Interviewer: What is the target, and where is the site?

Designer: It is RusA, an endonuclease that cuts four-way DNA junctions. The binder, a nanobody, is modelled against two helical stretches and their adjoining loops. All structures and binding changes here come from computation, with no measurement to confirm them.

Interviewer: The target sequence is: MIKLVIPGRPISKSNFKLHNVNGQAWMPAKGKYSKYLAYENMIAGYVNQQYQGEQIEENLITVMKLYFPNKKMGDLHNYPKSICDGLEKSGIIKNDKQLKPVMLFDFIDKENPRVEIELYPASEYAIEYNIVKK

The starting nanobody is: EVQLVESGGGLVQPGGSLTLSCAASGFTFSIFLMAWYRQAPGKKRELVAGITSNGSKNYMDSVKGRFTISRDNAKNSVYLQMNSLRAEDTAVYYCAASARRFFKSADGVDYWGQGTLVTVSS

The two are predicted to dock like this:
């Protein structure tokens, strides 16, 4: 089991939409796309600082815990892509298709916004879950 | 905005020494792999030395024992100490930064500096 911590407010890839201009597939908004790439690089850098082992080639059961500083956040489902891209760029995995299943949770932590990632080798771990009626 | 600014290049005689510096800003320096590349006229840009965020170093064969890479995370700076310089070391030297864990071709570099010229001639 590997635990990784990415400090700072979670940033999503959401709201970035490609526009076709004169046969080009997209024309991104400059500032917004640059900030997304910087976040992806930051994720990759923190992963490489915290994991010194060999590239993992098997599937990984993946838990993503997003700690927001307040309730002003975008749609939760838009956040995993930036994390998956960062993990792939770091080289800890070969391809983000190895991340399955992915479990996503959100929390509020005003004092310490962050992303926590847990990776469990599928050869050693299995998932069991229960949803209970309150 | 990300900036990498090299300094310390110049003219030096064979056998001489130079220290190159690279000041970084606009990104979290301490978590990036830093490297020096060089490019001689008419040649491909090549990796000279690299240093990981945890301080592990690597060098191209022709500079081992002569060049030392180091970093100072408090000053957001990376250095290349070049000793026993040879005419073949003449090139423009580039500071580079990457979030990737491996040194590969220059295609894996995320940020480049503008370069500083080192000339070794008698």
């Amino acid at each position: 089991m590997i635990k990784l911590v990415i400090p700072g407010r979670p940033i999503s890839k959401s709201n970035f939409k490609l526009h076709n201009v004169n046969g080009q597939a997209w024309m991104p908004a400059k500032g917004k796309y640059s900030k997304y790439l910087a976040y992806e690089n930051m994720i990759a850098g923190y992963v490489n600082q915290q994991y010194q082992g060999e590239q993992i080639e098997e599937n990984l059961i993946t838990v993503m815990k997003l700690y927001f500083p307040n309730k002003k956040m975008g749609d939760l489902h838009n956040y995993p892509k930036s994390i998956c891209d960062g993990l792939e760029k770091s080289g800890i995995i070969k391809n983000d298709k190895q991340l399955k299943p992915v479990m996503l949770f959100d929390f509020i932590d005003k004092e310490n916004p962050r992303v926590e990632i847990e990776l469990y080798p599928a050869s050693e771990y299995a998932i069991e879950y229960n949803i209970v009626k309150k | 905005e990300v900036q990498l600014v090299e300094s310390g290049g110049g003219l030096v005689q064979p056998g001489g020494s130079l220290t190159l510096s690279c000041a970084a800003s606009g990104f979290t320096f301490s978590i990036f792999l830093m490297a020096w590349y060089r490019q001689a006229p008419g040649k491909k840009r090549e990796l000279v030395a690299g240093i990981t965020s945890n301080g592990s170093k690597n060098y191209m064969d022709s500079v081992k024992g002569r060049f030392t890479i180091s970093r100072d995370n408090a000053k957001n700076s990376v250095y290349l100490q070049m000793n026993s310089l040879r005419a073949e070391d003449t090139a423009v030297y580039y500071c580079a930064a990457s979030a990737r864990r491996f040194f590969k071709s220059a295609d894996g570099v995320d940020y480049w500096g503008q370069g500083t010229l080192v000339t070794v001639s008698s």

Numbering runs sequentially along each chain. What do the binder mutations T28->I and K57->I do?

Designer: Predicted affinity rises, and this mutant becomes the running best. In CDR1, T28 only grazes target Y46, whereas I28 rests against both M42 and Y46. Position 57, in CDR2, has no lasting contact either way. A better hydrophobic match at 28 is the likely reason, though the mutations come together.

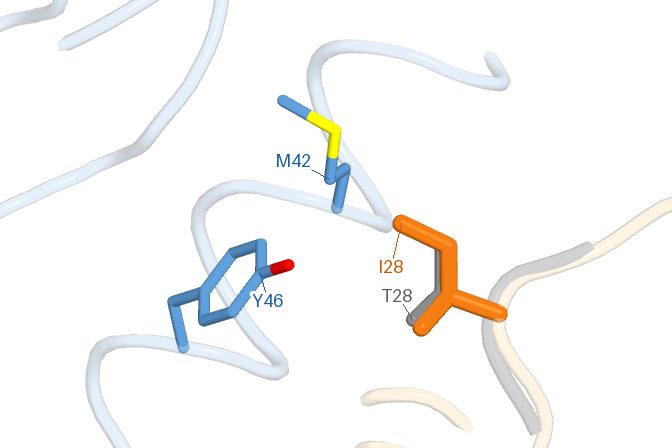
T28->I beside target M42 and Y46, with the old side chain gray, the new one orange and target residues blue. Throughout, dashed lines are the polar contacts of just the one model drawn; the description keeps to bonds found in a majority of the models.

Interviewer: What about S53->G with R101->G?

Designer: That mutant ranks far lower and has no reliable pose. Binder S53 only brushes target Q49, but R101, in CDR3, lies against target N48, Y51, S90 and G91 and hydrogen-bonds to the backbone of target G53. Glycine has no side chain to reach them, which probably matters most.

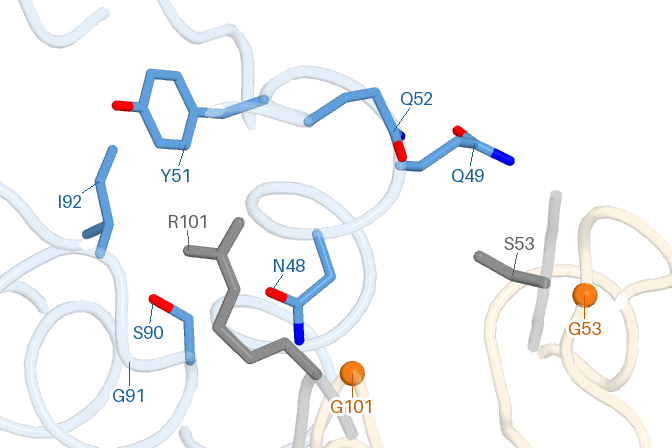
R101->G and S53->G, with target N48, Q49, Y51, Q52 and S90 to I92.

Interviewer: And F102->N with K104->T?

Designer: The calculation favors the pair, so both join the running best. Neither CDR3 position holds a steady contact with RusA before or after, so contacts do not explain the gain.

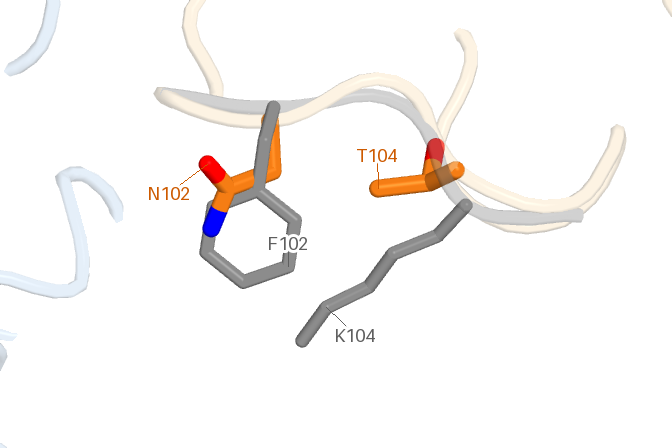
F102->N and K104->T, with no target residue near enough to draw.

Interviewer: How do N54->S and R100->V fare?

Designer: They are predicted to be very damaging. Binder N54 skims target N48, Q49 and Q52, while serine skims only Q52. Valine removes a positive charge near target K89, which might seem helpful, but it scarcely reaches N48 and K89. Elsewhere, the backbone hydrogen bond from binder S30 to target Q49 disappears, suggesting a wider disturbance.

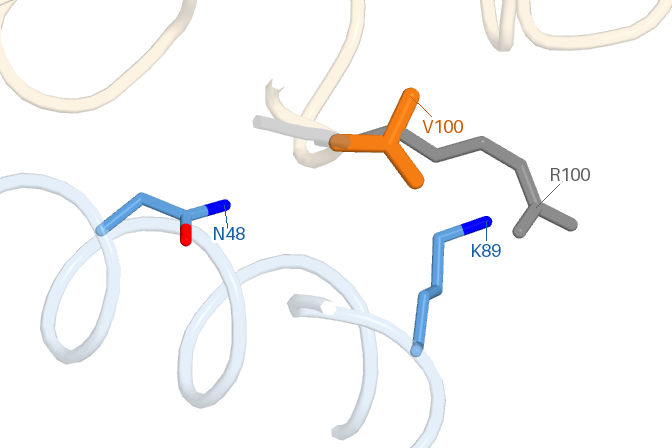
R100->V, with target N48 and K89.

Interviewer: What happens with F32->Q, R101->Q and D110->S?

Designer: Predicted affinity falls sharply, and the binder cannot be placed with confidence. In the running best, F32 leans on target N41, R101 hydrogen-bonds to the target backbone at Y51 and G53, and D110 forms a salt bridge with target K89. Shorter, neutral residues at 101 and 110 plausibly give up those polar links.

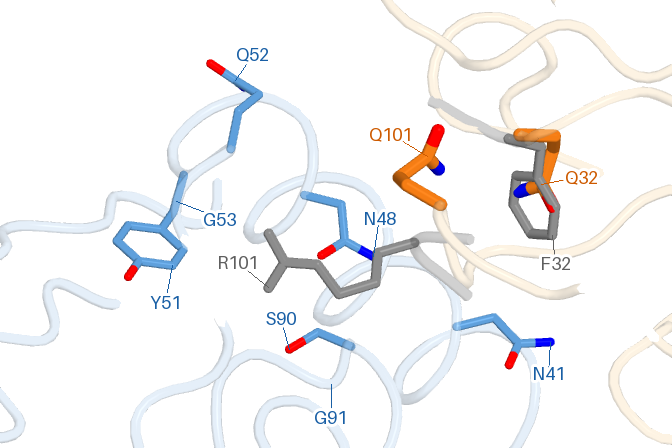
R101->Q and F32->Q laid onto the earlier design's pose, with target residues including N41, N48, Y51 and G53.

Interviewer: And F103->A, A106->P and G108->E?

Designer: The modelled interaction gets stronger, and all three are carried forward. None of these CDR3 residues, old or new, steadily touches the target. Proline may restrict the loop to a useful shape, but that is conjecture.

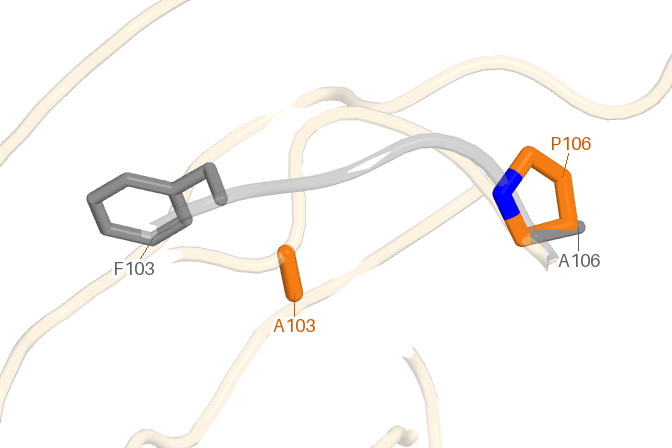
F103->A and A106->P, with no target residue within drawing range.

Interviewer: What do S30->V, I31->H and F32->M do in CDR1?

Designer: They are strongly disfavored by the calculation. I31 sits against target M42, G45 and Y46, while histidine trades M42 for Q49. Position 30 loses its backbone hydrogen bond to Q49, and 32 its faint touch on N41. Binder R101 gains contact with target N48, but I28 leaves M42 and A99 loses its backbone bond to N48. The loop seems to fit the helix less well, unsettling its neighbors.

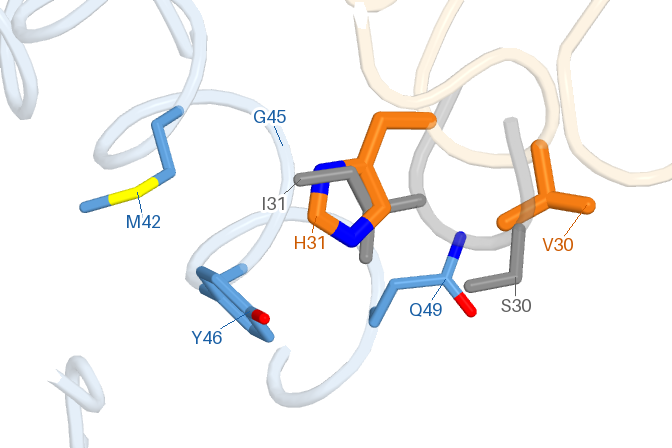
I31->H and S30->V, with target M42, G45, Y46 and Q49.

Interviewer: How about S53->H, A99->H and R100->H?

Designer: This mutant ranks much lower, with no trustworthy pose. Binder A99 nestles against target N41 while its backbone bonds to N48, so a ring may simply not fit there. R100's contact with target K89 and S53's light touch on Q49 are also at stake, so the cause is uncertain.

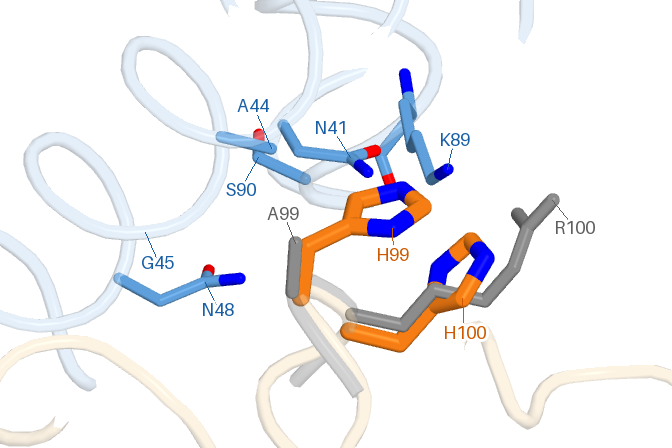
A99->H and R100->H laid onto the earlier design's pose, with target N41, A44, G45, N48, K89 and S90.

Interviewer: And S30->I with I31->Y?

Designer: The modelled interaction gets far weaker, and the placement becomes uncertain. S30 bonds to target Q49 through backbone, and I31 covers target M42, G45 and Y46. Glycine lets a partner approach the helix closely, so bulkier residues could crowd that fit.

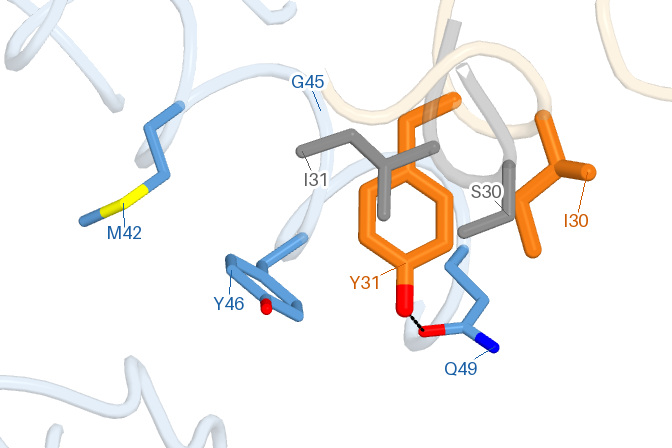
I31->Y and S30->I, with target M42, G45, Y46 and Q49.

Interviewer: What if N54->S comes with R100->L?

Designer: Predicted affinity drops steeply, leaving no dependable pose. Binder N54 only grazes target Q52, while R100 lies against K89 despite their shared charge. Leucine may be a poor substitute for that long, flexible side chain. However, the valine mutant also carries N54->S, so the serine could contribute to both losses.

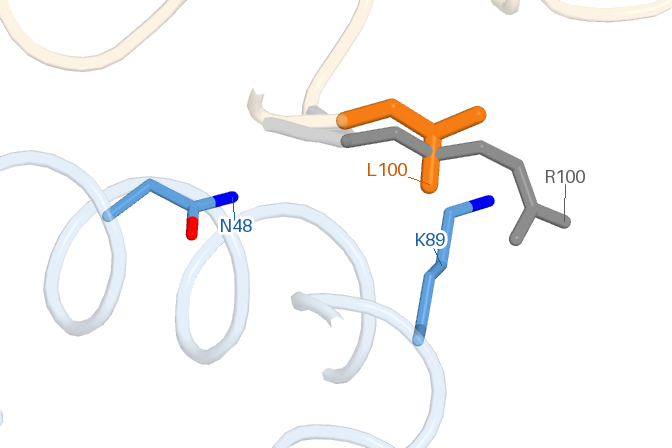
R100->L, with target N48 and K89.

Interviewer: What about N54->H, R101->A and D110->E?

Designer: The calculation heavily disfavors them. H54 gains packing and hydrogen bonds with target Q49 and Q52, and E110 keeps the K89 salt bridge while adding contact with N41. But alanine loses R101's hydrogen bonds to the target backbone at G53 and S90, along with its packing on G91. That loss apparently outweighs the new contacts.

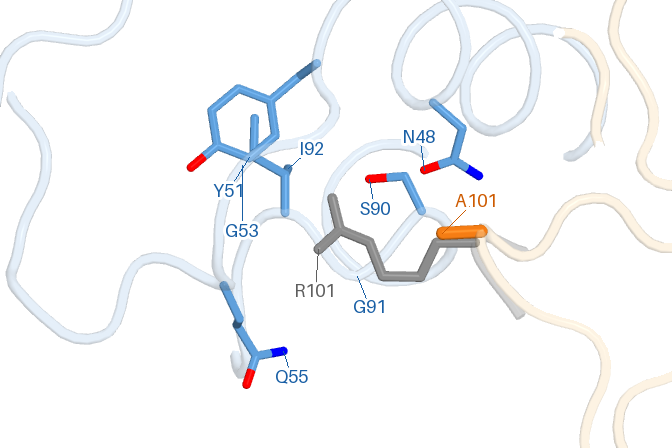
R101->A, with target N48, Y51, G53, Q55 and S90 to I92.

Interviewer: And restoring the starting residues with I28->T, N102->F and A103->F?

Designer: The mutant ranks far below the running best. Threonine gives up target M42 and keeps only a light touch on Y46, while neither phenylalanine makes a lasting contact. Added packing of binder R101 on target N48 and S90 does not compensate. This supports a role for I28, again without isolating it.

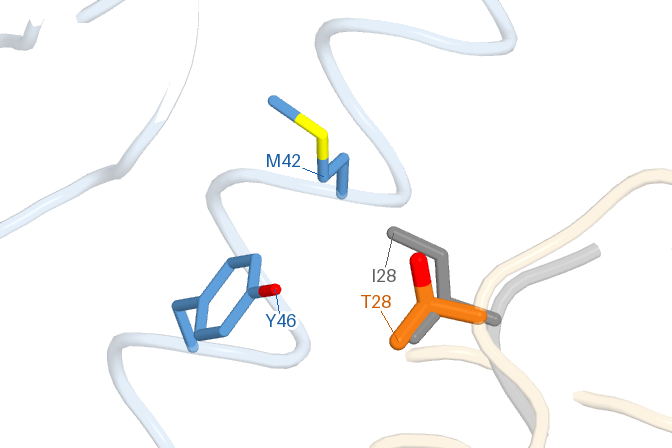
I28->T, with target M42 and Y46.

Interviewer: How do I31->M and R100->N turn out?

Designer: They are predicted to be severely damaging, and no convincing pose emerges. Methionine is hydrophobic, but may lack isoleucine's compact fit over target M42, G45 and Y46. Asparagine may be too short to lie along target K89 as R100 does. Either could be responsible.

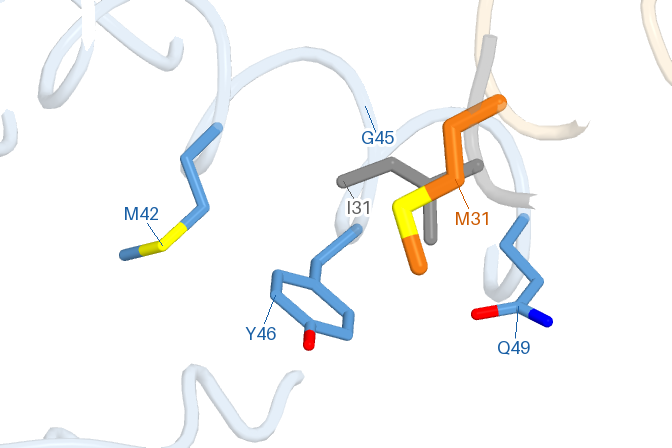
I31->M, with target M42, G45, Y46 and Q49.

Interviewer: And I28->E with R101->F?

Designer: Predicted affinity falls a long way, with the pose unresolved. Glutamate puts a charge where I28 meets the hydrophobic target pair M42 and Y46. Phenylalanine's side chain cannot donate arginine's hydrogen bonds to target G53 and S90. Both look like chemical mismatches.

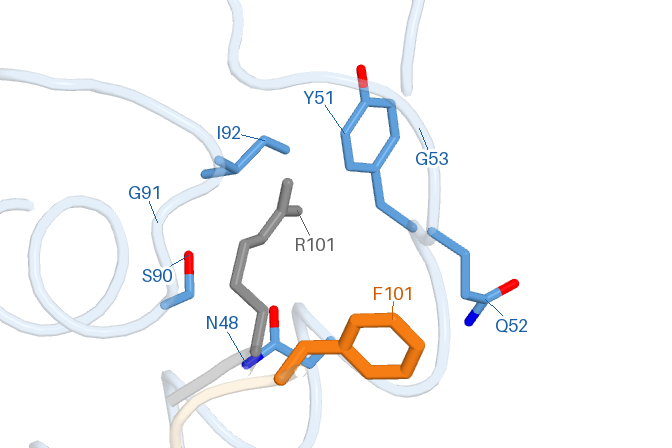
R101->F, with target N48, Y51 to G53 and S90 to I92.

Interviewer: What about R100->K with R101->H?

Designer: The modelled interaction weakens greatly, and the binder has no credible placement. Lysine keeps the positive charge at the position facing target K89, but changes the shape. Histidine can donate hydrogen bonds, yet is probably too short to span target G53 and S90 as R101 does.

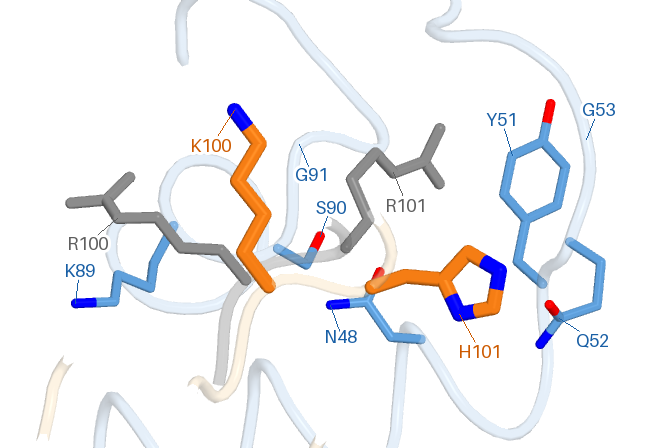
R101->H and R100->K, with target N48, Y51 to G53 and K89 to G91.

Interviewer: Which design is best overall?

Designer: The one carrying T28->I, K57->I, F102->N, F103->A, K104->T, A106->P and G108->E. It ranks far higher than the start, and its predicted interface is confident.

Its sequence is: EVQLVESGGGLVQPGGSLTLSCAASGFIFSIFLMAWYRQAPGKKRELVAGITSNGSINYMDSVKGRFTISRDNAKNSVYLQMNSLRAEDTAVYYCAASARRNATSPDEVDYWGQGTLVTVSS

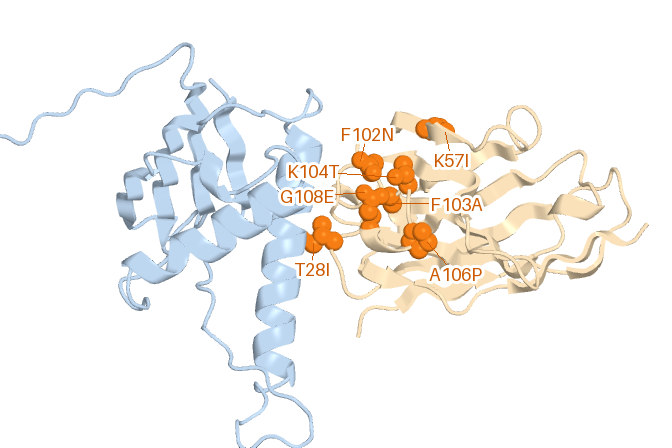
The final complex, with the target pale blue, the binder pale orange and side chains that differ from the start as orange spheres.

Interviewer: What does this target want from a binder?

Designer: The predictions favor branched hydrophobic side chains at binder 28 and 31, covering the target patch of M42, G45 and Y46. Around them lie polar links: backbone hydrogen bonds from binder S30 to target Q49 and from a small A99 to N48, a hydrogen bond from binder Y111 to N41, and an acidic residue at 110 paired with K89.

They also favor arginine at 101, reaching the target backbone at G53 and S90, and keeping R100 despite its like-charged neighbor. Every mutant replacing either arginine ranks far lower, although each carries more than one mutation. The calculations argue against polar residues at 28, added bulk at 30, 31 or 99, and trading established contacts for new ones. The room for change appears to lie in the CDR3 residues from 102 to 108 that make no steady contact with the target.